# Designing a minibinder against a bacterial DUF4373 protein

A tryptophan sat at the heart of the site on this bacterial DUF4373 domain-containing protein, between a strand and a helix face. An 88-residue minibinder was modelled against it. All structures and effects reported here came from computation, so they are plausible predictions that remain untested.

Target sequence: MANSRYVRLDLDWRDDPKTMLLEERHGRGSLADWVSVMCLMAEFGGSFSMDDTGTVLRVRKALGKSAALCQKMFGQLAECGLIDPEAWQRSKLVTSRRAMADAERVAKRRRYAADASAAAAAKRREGAAGECREGSDGTP

Starting binder: DEEKFEEKLEFLLETLRNSRKLGLDEEQTDKIFKALKKAYKLQKKKKKKKDDDDEAYLIPIKNRDGATIVIEMDFEGGNYALYPALFR

Computed backbone of the complex, before any changes:
Amino acid sequence: MANSRYVRLDLDWRDDPKTMLLEERHGRGSLADWVSVMCLMAEFGGSFSMDDTGTVLRVRKALGKSAALCQKMFGQLAECGLIDPEAWQRSKLVTSRRAMADAERVAKRRRYAADASAAAAAKRREGAAGECREGSDGTP
Amino acid sequence: DEEKFEEKLEFLLETLRNSRKLGLDEEQTDKIFKALKKAYKLQKKKKKKKDDDDEAYLIPIKNRDGATIVIEMDFEGGNYALYPALFR
Repeated sequence: MANSRYVRLDLDWRDDPKTMLLEERHGRGSLADWVSVMCLMAEFGGSFSMDDTGTVLRVRKALGKSAALCQKMFGQLAECGLIDPEAWQRSKLVTSRRAMADAERVAKRRRYAADASAAAAAKRREGAAGECREGSDGTP
Repeated sequence: DEEKFEEKLEFLLETLRNSRKLGLDEEQTDKIFKALKKAYKLQKKKKKKKDDDDEAYLIPIKNRDGATIVIEMDFEGGNYALYPALFR
């Protein structure tokens, strides 16, 4: 469950002002395209670049769109603020603060699970060692 | 209110059906709609008594490309979250 690529959509997602702007300017079909783009950002770990030829081919296939239609769509998303407009303009990078935060949250959960697994393994071996373990802290 | 929930759910699922990356067909979205509507009604009747973990409802669906998509309904905060997840 926690190790899957995923996109969170609240039932109230349509009420977000940027989402409302996208729908108003570009219609309901643009919302479906936006969901696909969110899935792609999650699959790529938070961002992807349309300057990378291999990525472009994967994205075009996933969206069923020509390169020109992809460029237009990403421009519309950037115009509405759903993806970072400076990143798009400068580098053809498709990303958002939400997508990067979600990717970091997934990475943090993986580290936490790995630490818990390592702690469990160490506990099984703990029979004779590690009893003077003071000074261990949870502070970052 | 159930009418507003059904309106929001129907719109979300129509959007998901039209999202090419997910690969859902109309029959799958109809099944999801019925399952989530049923889960919503059960959650309302049950009232929130939980001392345990949060309730989550998982709906595994095989899309038209053969990938399994898991939709999770999370009742946290009174909102519902759907997680289309792709498994290989």

At the start, the binder's first helix lay against target Leu11, Trp13 and Leu31. The following loop met target Ser36 and Cys39, and the third strand reached target Tyr6 and Arg8. Each trial made substitutions in the incumbent, the best binder so far.

## Trial 1: Lys8Ile

Binder Lys8, in the first helix, rested on target Leu11 and formed a salt bridge with Asp12. The predicted effect of isoleucine was strongly negative. The variant could not be placed reliably, so lost charge pairing was only a possible explanation.

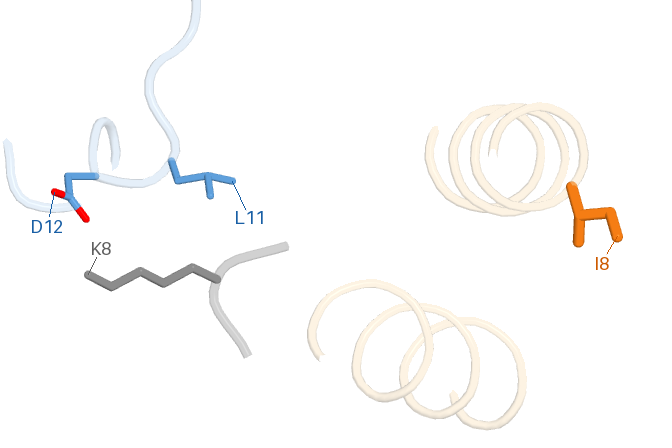
Lys8Ile overlaid on the earlier pose, with the old side chain gray, the new one orange, and target Leu11 and Asp12 blue. The close-ups each come from a single predicted structure, whose polar contacts are dashed; the text counts only contacts that most of the models share.

## Trial 2: Asp74Ala

Binder Asp74, in the second strand, only grazed target Arg8. Alanine was expected to make little difference and was not kept. It brushed target Arg8, Asp10 and Leu11, suggesting a marginal position in this pose.

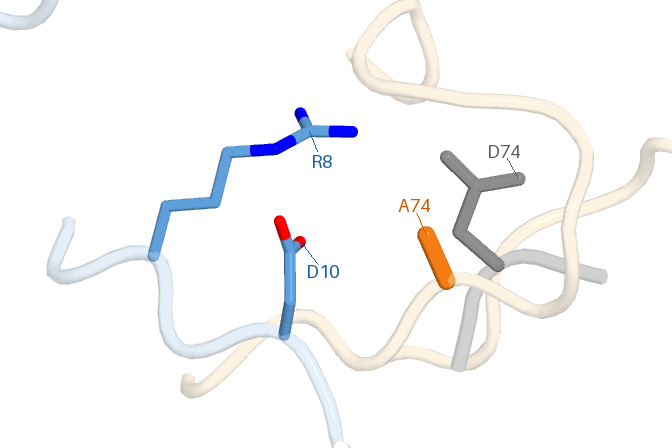
Asp74Ala near target Arg8 and Asp10, with the old binder overlaid on the new pose.

## Trial 3: Arg20Pro/Lys21Val

Both loop residues hydrogen-bonded through their backbones to target Ser36. Binder Arg20 also touched target Leu63 and Gly64, while Lys21 lay against target Ser36, Cys39 and Leu40 and paired with Glu43. The predicted effect was neutral, and the incumbent stayed. In a shifted pose, Pro20 touched target Leu63 and Val21 met target Ser36, Leu40 and Ala62. Nonpolar contact may have offset the loss of the backbone bonds and salt bridge.

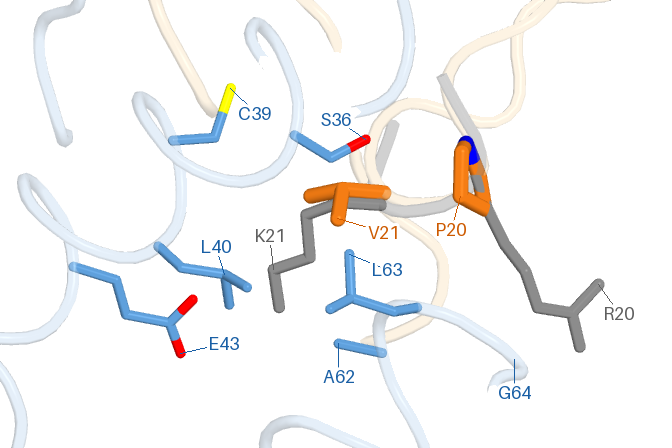
Arg20Pro/Lys21Val beside target Ser36, Leu40, Glu43, Ala62 and Leu63.

## Trial 4: Leu82Thr

Binder Leu82, in the third strand, made glancing contact with target Val7, Arg8 and Leu9. Threonine was predicted to boost binding and joined the incumbent. It had no stable target contact itself, but the pose moved: binder Ile69 reached target Cys39, and binder Val70 gained contact with target Tyr6 and a backbone bond to Arg5. The smaller, strand-favoring residue probably acted indirectly.

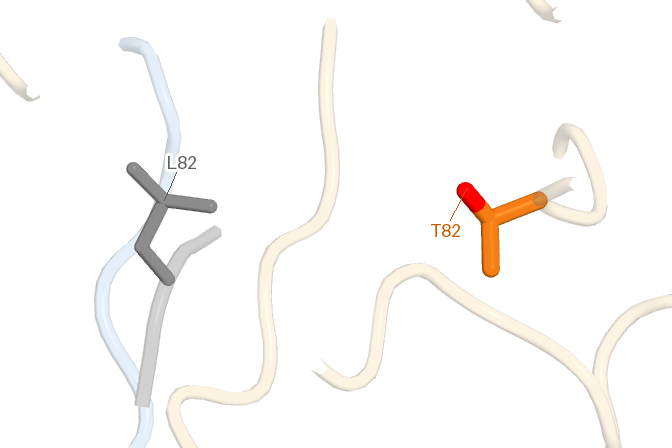
Leu82Thr, with the old binder overlaid on the new pose and no target residue near enough to draw.

## Trial 5: Lys8Asn

Binder Lys8 now lay against target Leu11 and Asp12, still forming its salt bridge. Asparagine was expected to hurt. It retained only the Leu11 contact, and binder Asp74 lost a backbone bond to that residue. Removing the positive charge was a likely cause.

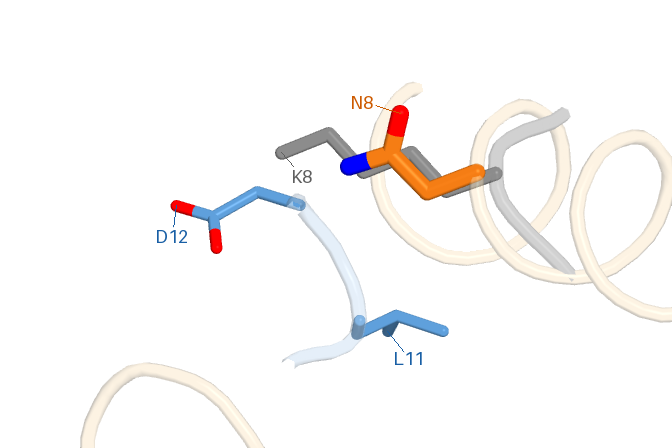
Lys8Asn beside target Leu11 and Asp12.

## Trial 6: Lys8Asn/Lys21Val

This pair removed the binder lysines that bridged to target Asp12 and Glu43. Predicted binding hardly changed, and neither substitution was kept. Asn8 touched target Leu11, while Val21 retained the backbone bond to target Ser36 and added Ala62. Binder Lys4 also paired with target Asp15. Since Asn8 alone had been unfavorable, valine apparently compensated.

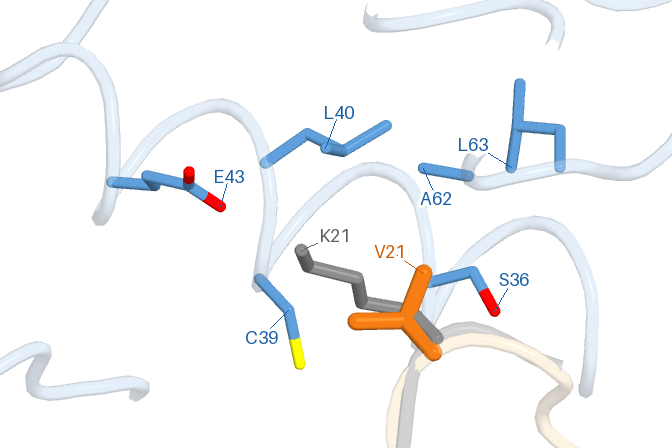
Lys21Val among target Ser36, Cys39, Glu43 and Ala62.

## Trial 7: Arg20Lys

Binder Arg20 leaned on target Leu63 and Gly64, its backbone bonded to Ser36. Lysine had no appreciable predicted effect and was set aside. It preserved the Ser36 bond and Leu63 contact, suggesting that arginine's guanidinium group was dispensable.

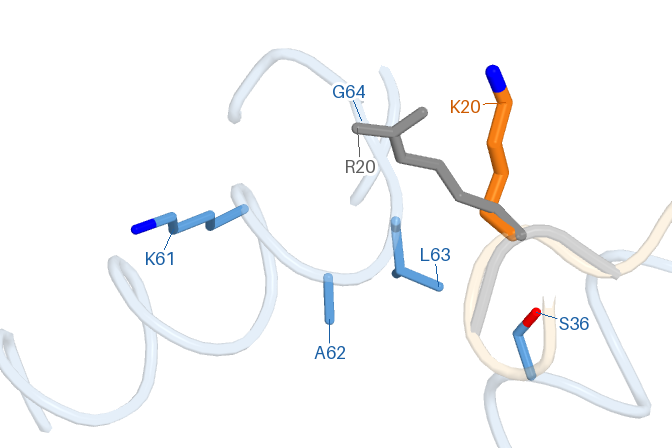
Arg20Lys near target Ser36, Leu63 and Gly64.

## Trial 8: Lys8Arg

Arginine replaced the binder lysine that contacted target Leu11 and Asp12. It was expected neither to help nor to hurt, so lysine remained. The new side chain still touched target Leu11 but paired with Asp15. A positive charge seemed able to use either nearby aspartate.

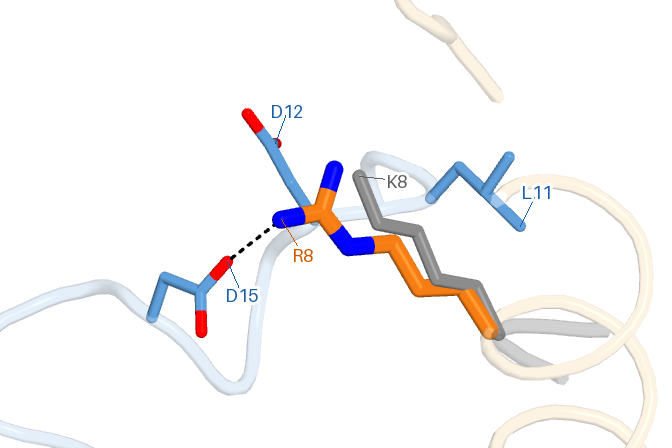
Lys8Arg with target Leu11, Asp12 and Asp15.

## Trial 9: Val70Thr

Binder Val70, in the second strand, touched target Tyr6 and made backbone bonds with Arg5 and Val7. The predicted effect was negligible, leaving the incumbent in place. Threonine kept all these contacts, probably because it has a similar branched shape.

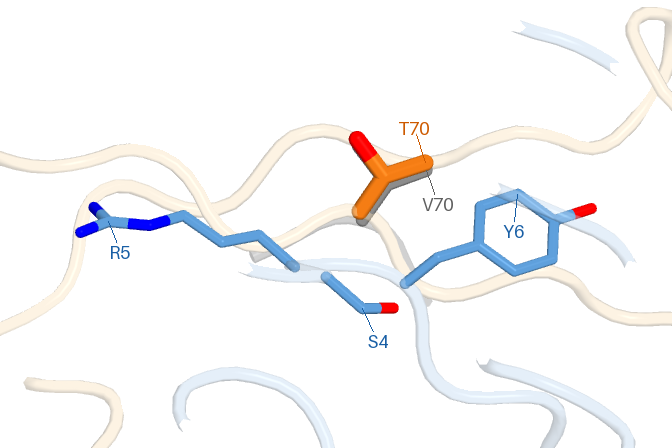
Val70Thr beside target Ser4, Arg5 and Tyr6.

## Trial 10: Lys8Glu

This substitution reversed the binder charge that lay against target Leu11 and Asp12. It was predicted to diminish binding. Glutamate only skimmed target Leu11 and Arg14, and binder Asp74 again lost its backbone bond. Repulsion from target Asp12 plausibly contributed.

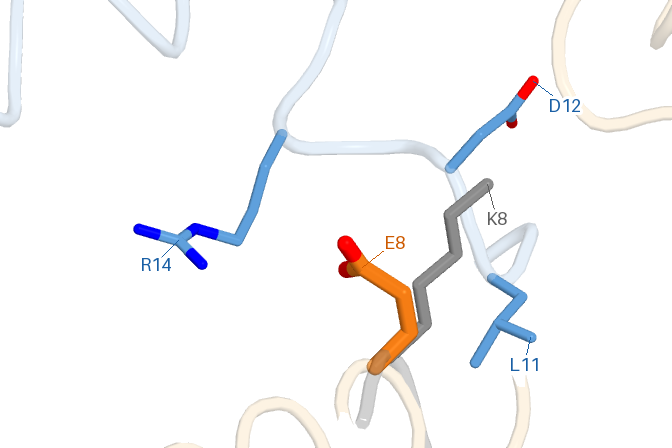
Lys8Glu near target Leu11, Asp12 and Arg14.

## Trial 11: Phe5Tyr/Thr15Ile

In the binder's first helix, Phe5 covered target Leu11, and Thr15 nestled against target Trp13, Leu31 and Ala32. Together, the substitutions were expected to hurt badly. No dependable pose emerged. An added hydroxyl at position 5 or a larger, nonpolar residue at 15 could have been responsible, but the trial did not separate them.

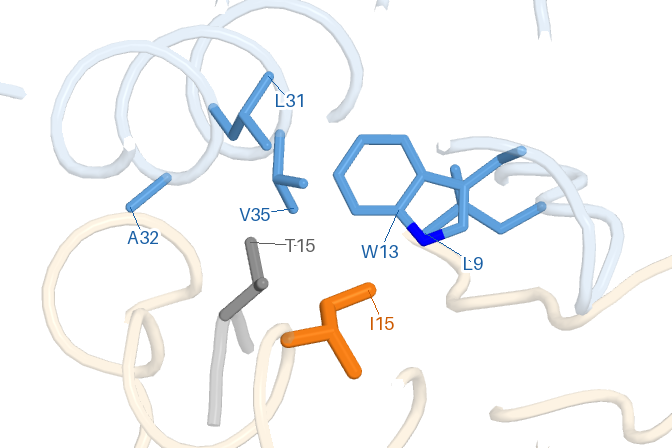
Thr15Ile overlaid on the earlier pose, near target Trp13, Leu31 and Ala32.

## Trial 12: Phe11Asp

Binder Phe11, also in the first helix, lay across target Arg14, Arg28 and Leu31. Aspartate had a negative predicted effect. It formed salt bridges with both arginines but lost Leu31, and as the pose shifted, binder Glu72 lost its backbone bonds to target Val7 and Leu9. Charge pairing apparently could not replace the ring's broad nonpolar surface.

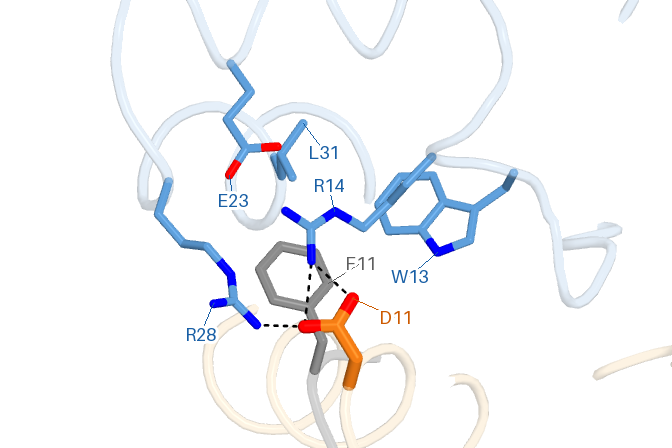
Phe11Asp among target Trp13, Arg14, Arg28 and Leu31.

## Trial 13: Leu12Val/Glu72Arg

The binder's helical Leu12 touched target Leu9 and Trp13. Its second-strand Glu72 made backbone bonds to target Val7 and Leu9, touched Arg8 and paired with Arg105. Predicted binding stayed level, and the pair was dropped. Val12 met target Leu11 instead, while Arg72 lost the salt bridge but added target Tyr6. The backbone bonds survived, which may explain the tolerance.

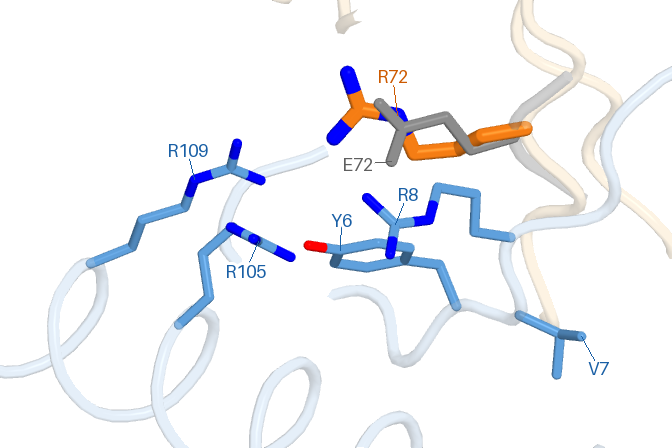
Glu72Arg near target Tyr6, Val7, Arg8 and Arg105.

## Trial 14: Lys21Val/Pro84Phe

Binder Lys21 contacted target Ser36, Cys39 and Glu43, whereas Pro84, in the third strand, had no lasting target contact. The predicted effect was positive, and this variant became the incumbent.

Val21 traded the salt bridge for contact with target Leu40 and Ala62. Phe84 settled against target Val7, Leu9 and Cys39 and formed a backbone bond with Val7. The pose shifted, with binder Tyr80 bonding to the backbone of target Leu11 and binder Val70 releasing target Arg5 and Tyr6. Replacing proline frees a backbone NH, which plausibly let the third strand pair with the target, though neither substitution was tested alone.

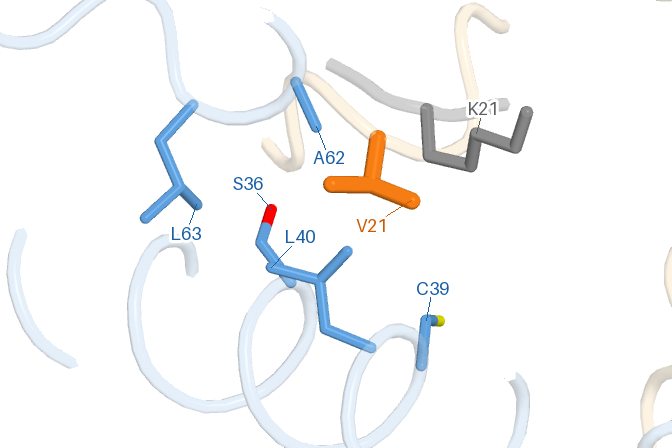
Lys21Val near target Ser36, Cys39, Leu40 and Ala62, with the old binder overlaid on the new pose.

## Trial 15: Tyr83Phe

Binder Tyr83, in the third strand, hydrogen-bonded to target Arg8 and lay against it and Arg109. Removing the hydroxyl was expected to help, and the substitution was carried forward. Phe83 rested on target Tyr6 and Arg8. Binder Thr82 gained a hydrogen bond to the backbone of target Leu9, and binder Glu76 paired with target Arg8, perhaps because the hydroxyl no longer occupied that arginine.

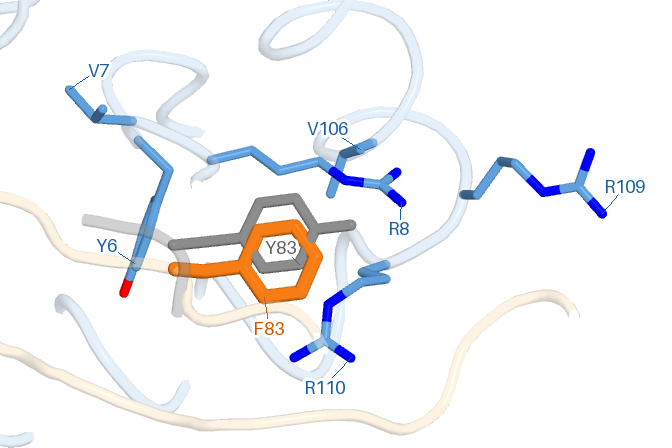
Tyr83Phe among target Tyr6, Arg8 and Arg109.

## Trial 16: Thr15Val

Binder Thr15 sat against target Trp13, Leu31 and Ala32. Exchanging its hydroxyl for a methyl group was predicted to diminish binding sharply. Valine touched the same residues, so its own contacts did not explain the result. The pose moved, however, and binder Phe11, Leu12 and Thr82 lost interactions with target Trp13, Leu11 and Leu9, respectively. The hydroxyl may have helped seat the helix.

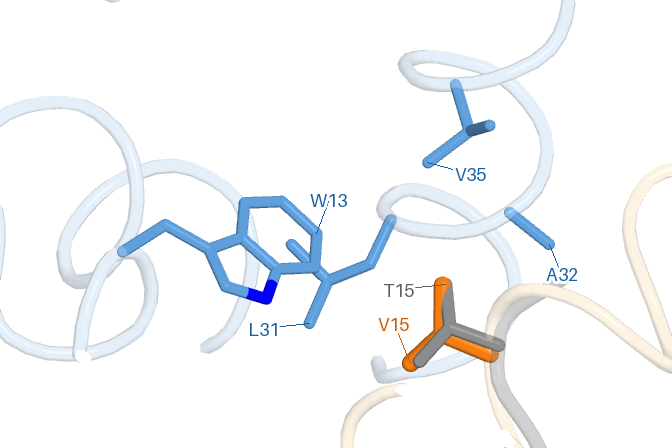
Thr15Val against target Trp13, Leu31, Ala32 and Val35.

## Trial 17: Thr15Val/Ala85Ile

The same substitution beside target Trp13 was combined with one at binder Ala85, a third-strand residue touching target Tyr6. The predicted effect was negative, and the incumbent stood. Ile85 exchanged that contact for a backbone bond with target Val7, while the losses seen with Val15 alone recurred. Isoleucine seemed to soften the penalty without removing it.

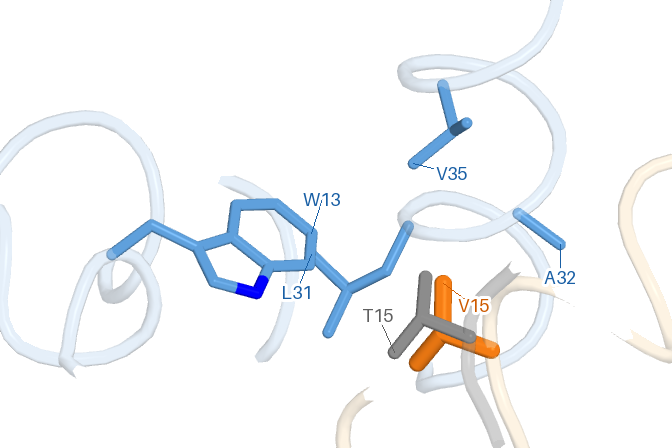
Thr15Val in the paired variant, near target Trp13, Leu31, Ala32 and Val35.

## The resulting design and the target's preferences

The best design came from trial 15 and carried Lys21Val/Leu82Thr/Tyr83Phe/Pro84Phe. Relative to the start, the predicted effect was strongly positive, and the interface was modelled with confidence.

Final binder: DEEKFEEKLEFLLETLRNSRVLGLDEEQTDKIFKALKKAYKLQKKKKKKKDDDDEAYLIPIKNRDGATIVIEMDFEGGNYATFFALFR

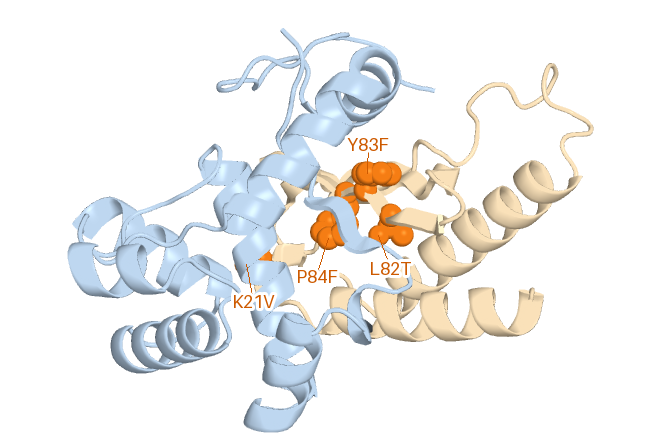
The final complex, with the target pale blue, the binder pale orange and the substituted side chains as orange spheres.

The predictions favored a binder helix with nonpolar Phe5, Leu9, Phe11 and Leu12 over target Leu11 and Trp13, threonine at 15, and lysine or arginine at 8. In the loop, they favored backbone bonds to target Ser36, with valine accommodated at 21. The preferred third strand paired with the backbone of target Val7, Leu9 and Leu11, carrying threonine at 82 and phenylalanines at 83 and 84. Acidic binder residues 72, 74 and 76 complemented target Arg110 and Arg8, although their charges were not shown to be necessary.

The predictions argued against aspartate at binder position 11, against removing or reversing the charge at 8 without compensation, and especially against replacing Thr15 with a nonpolar side chain, even one of the same shape.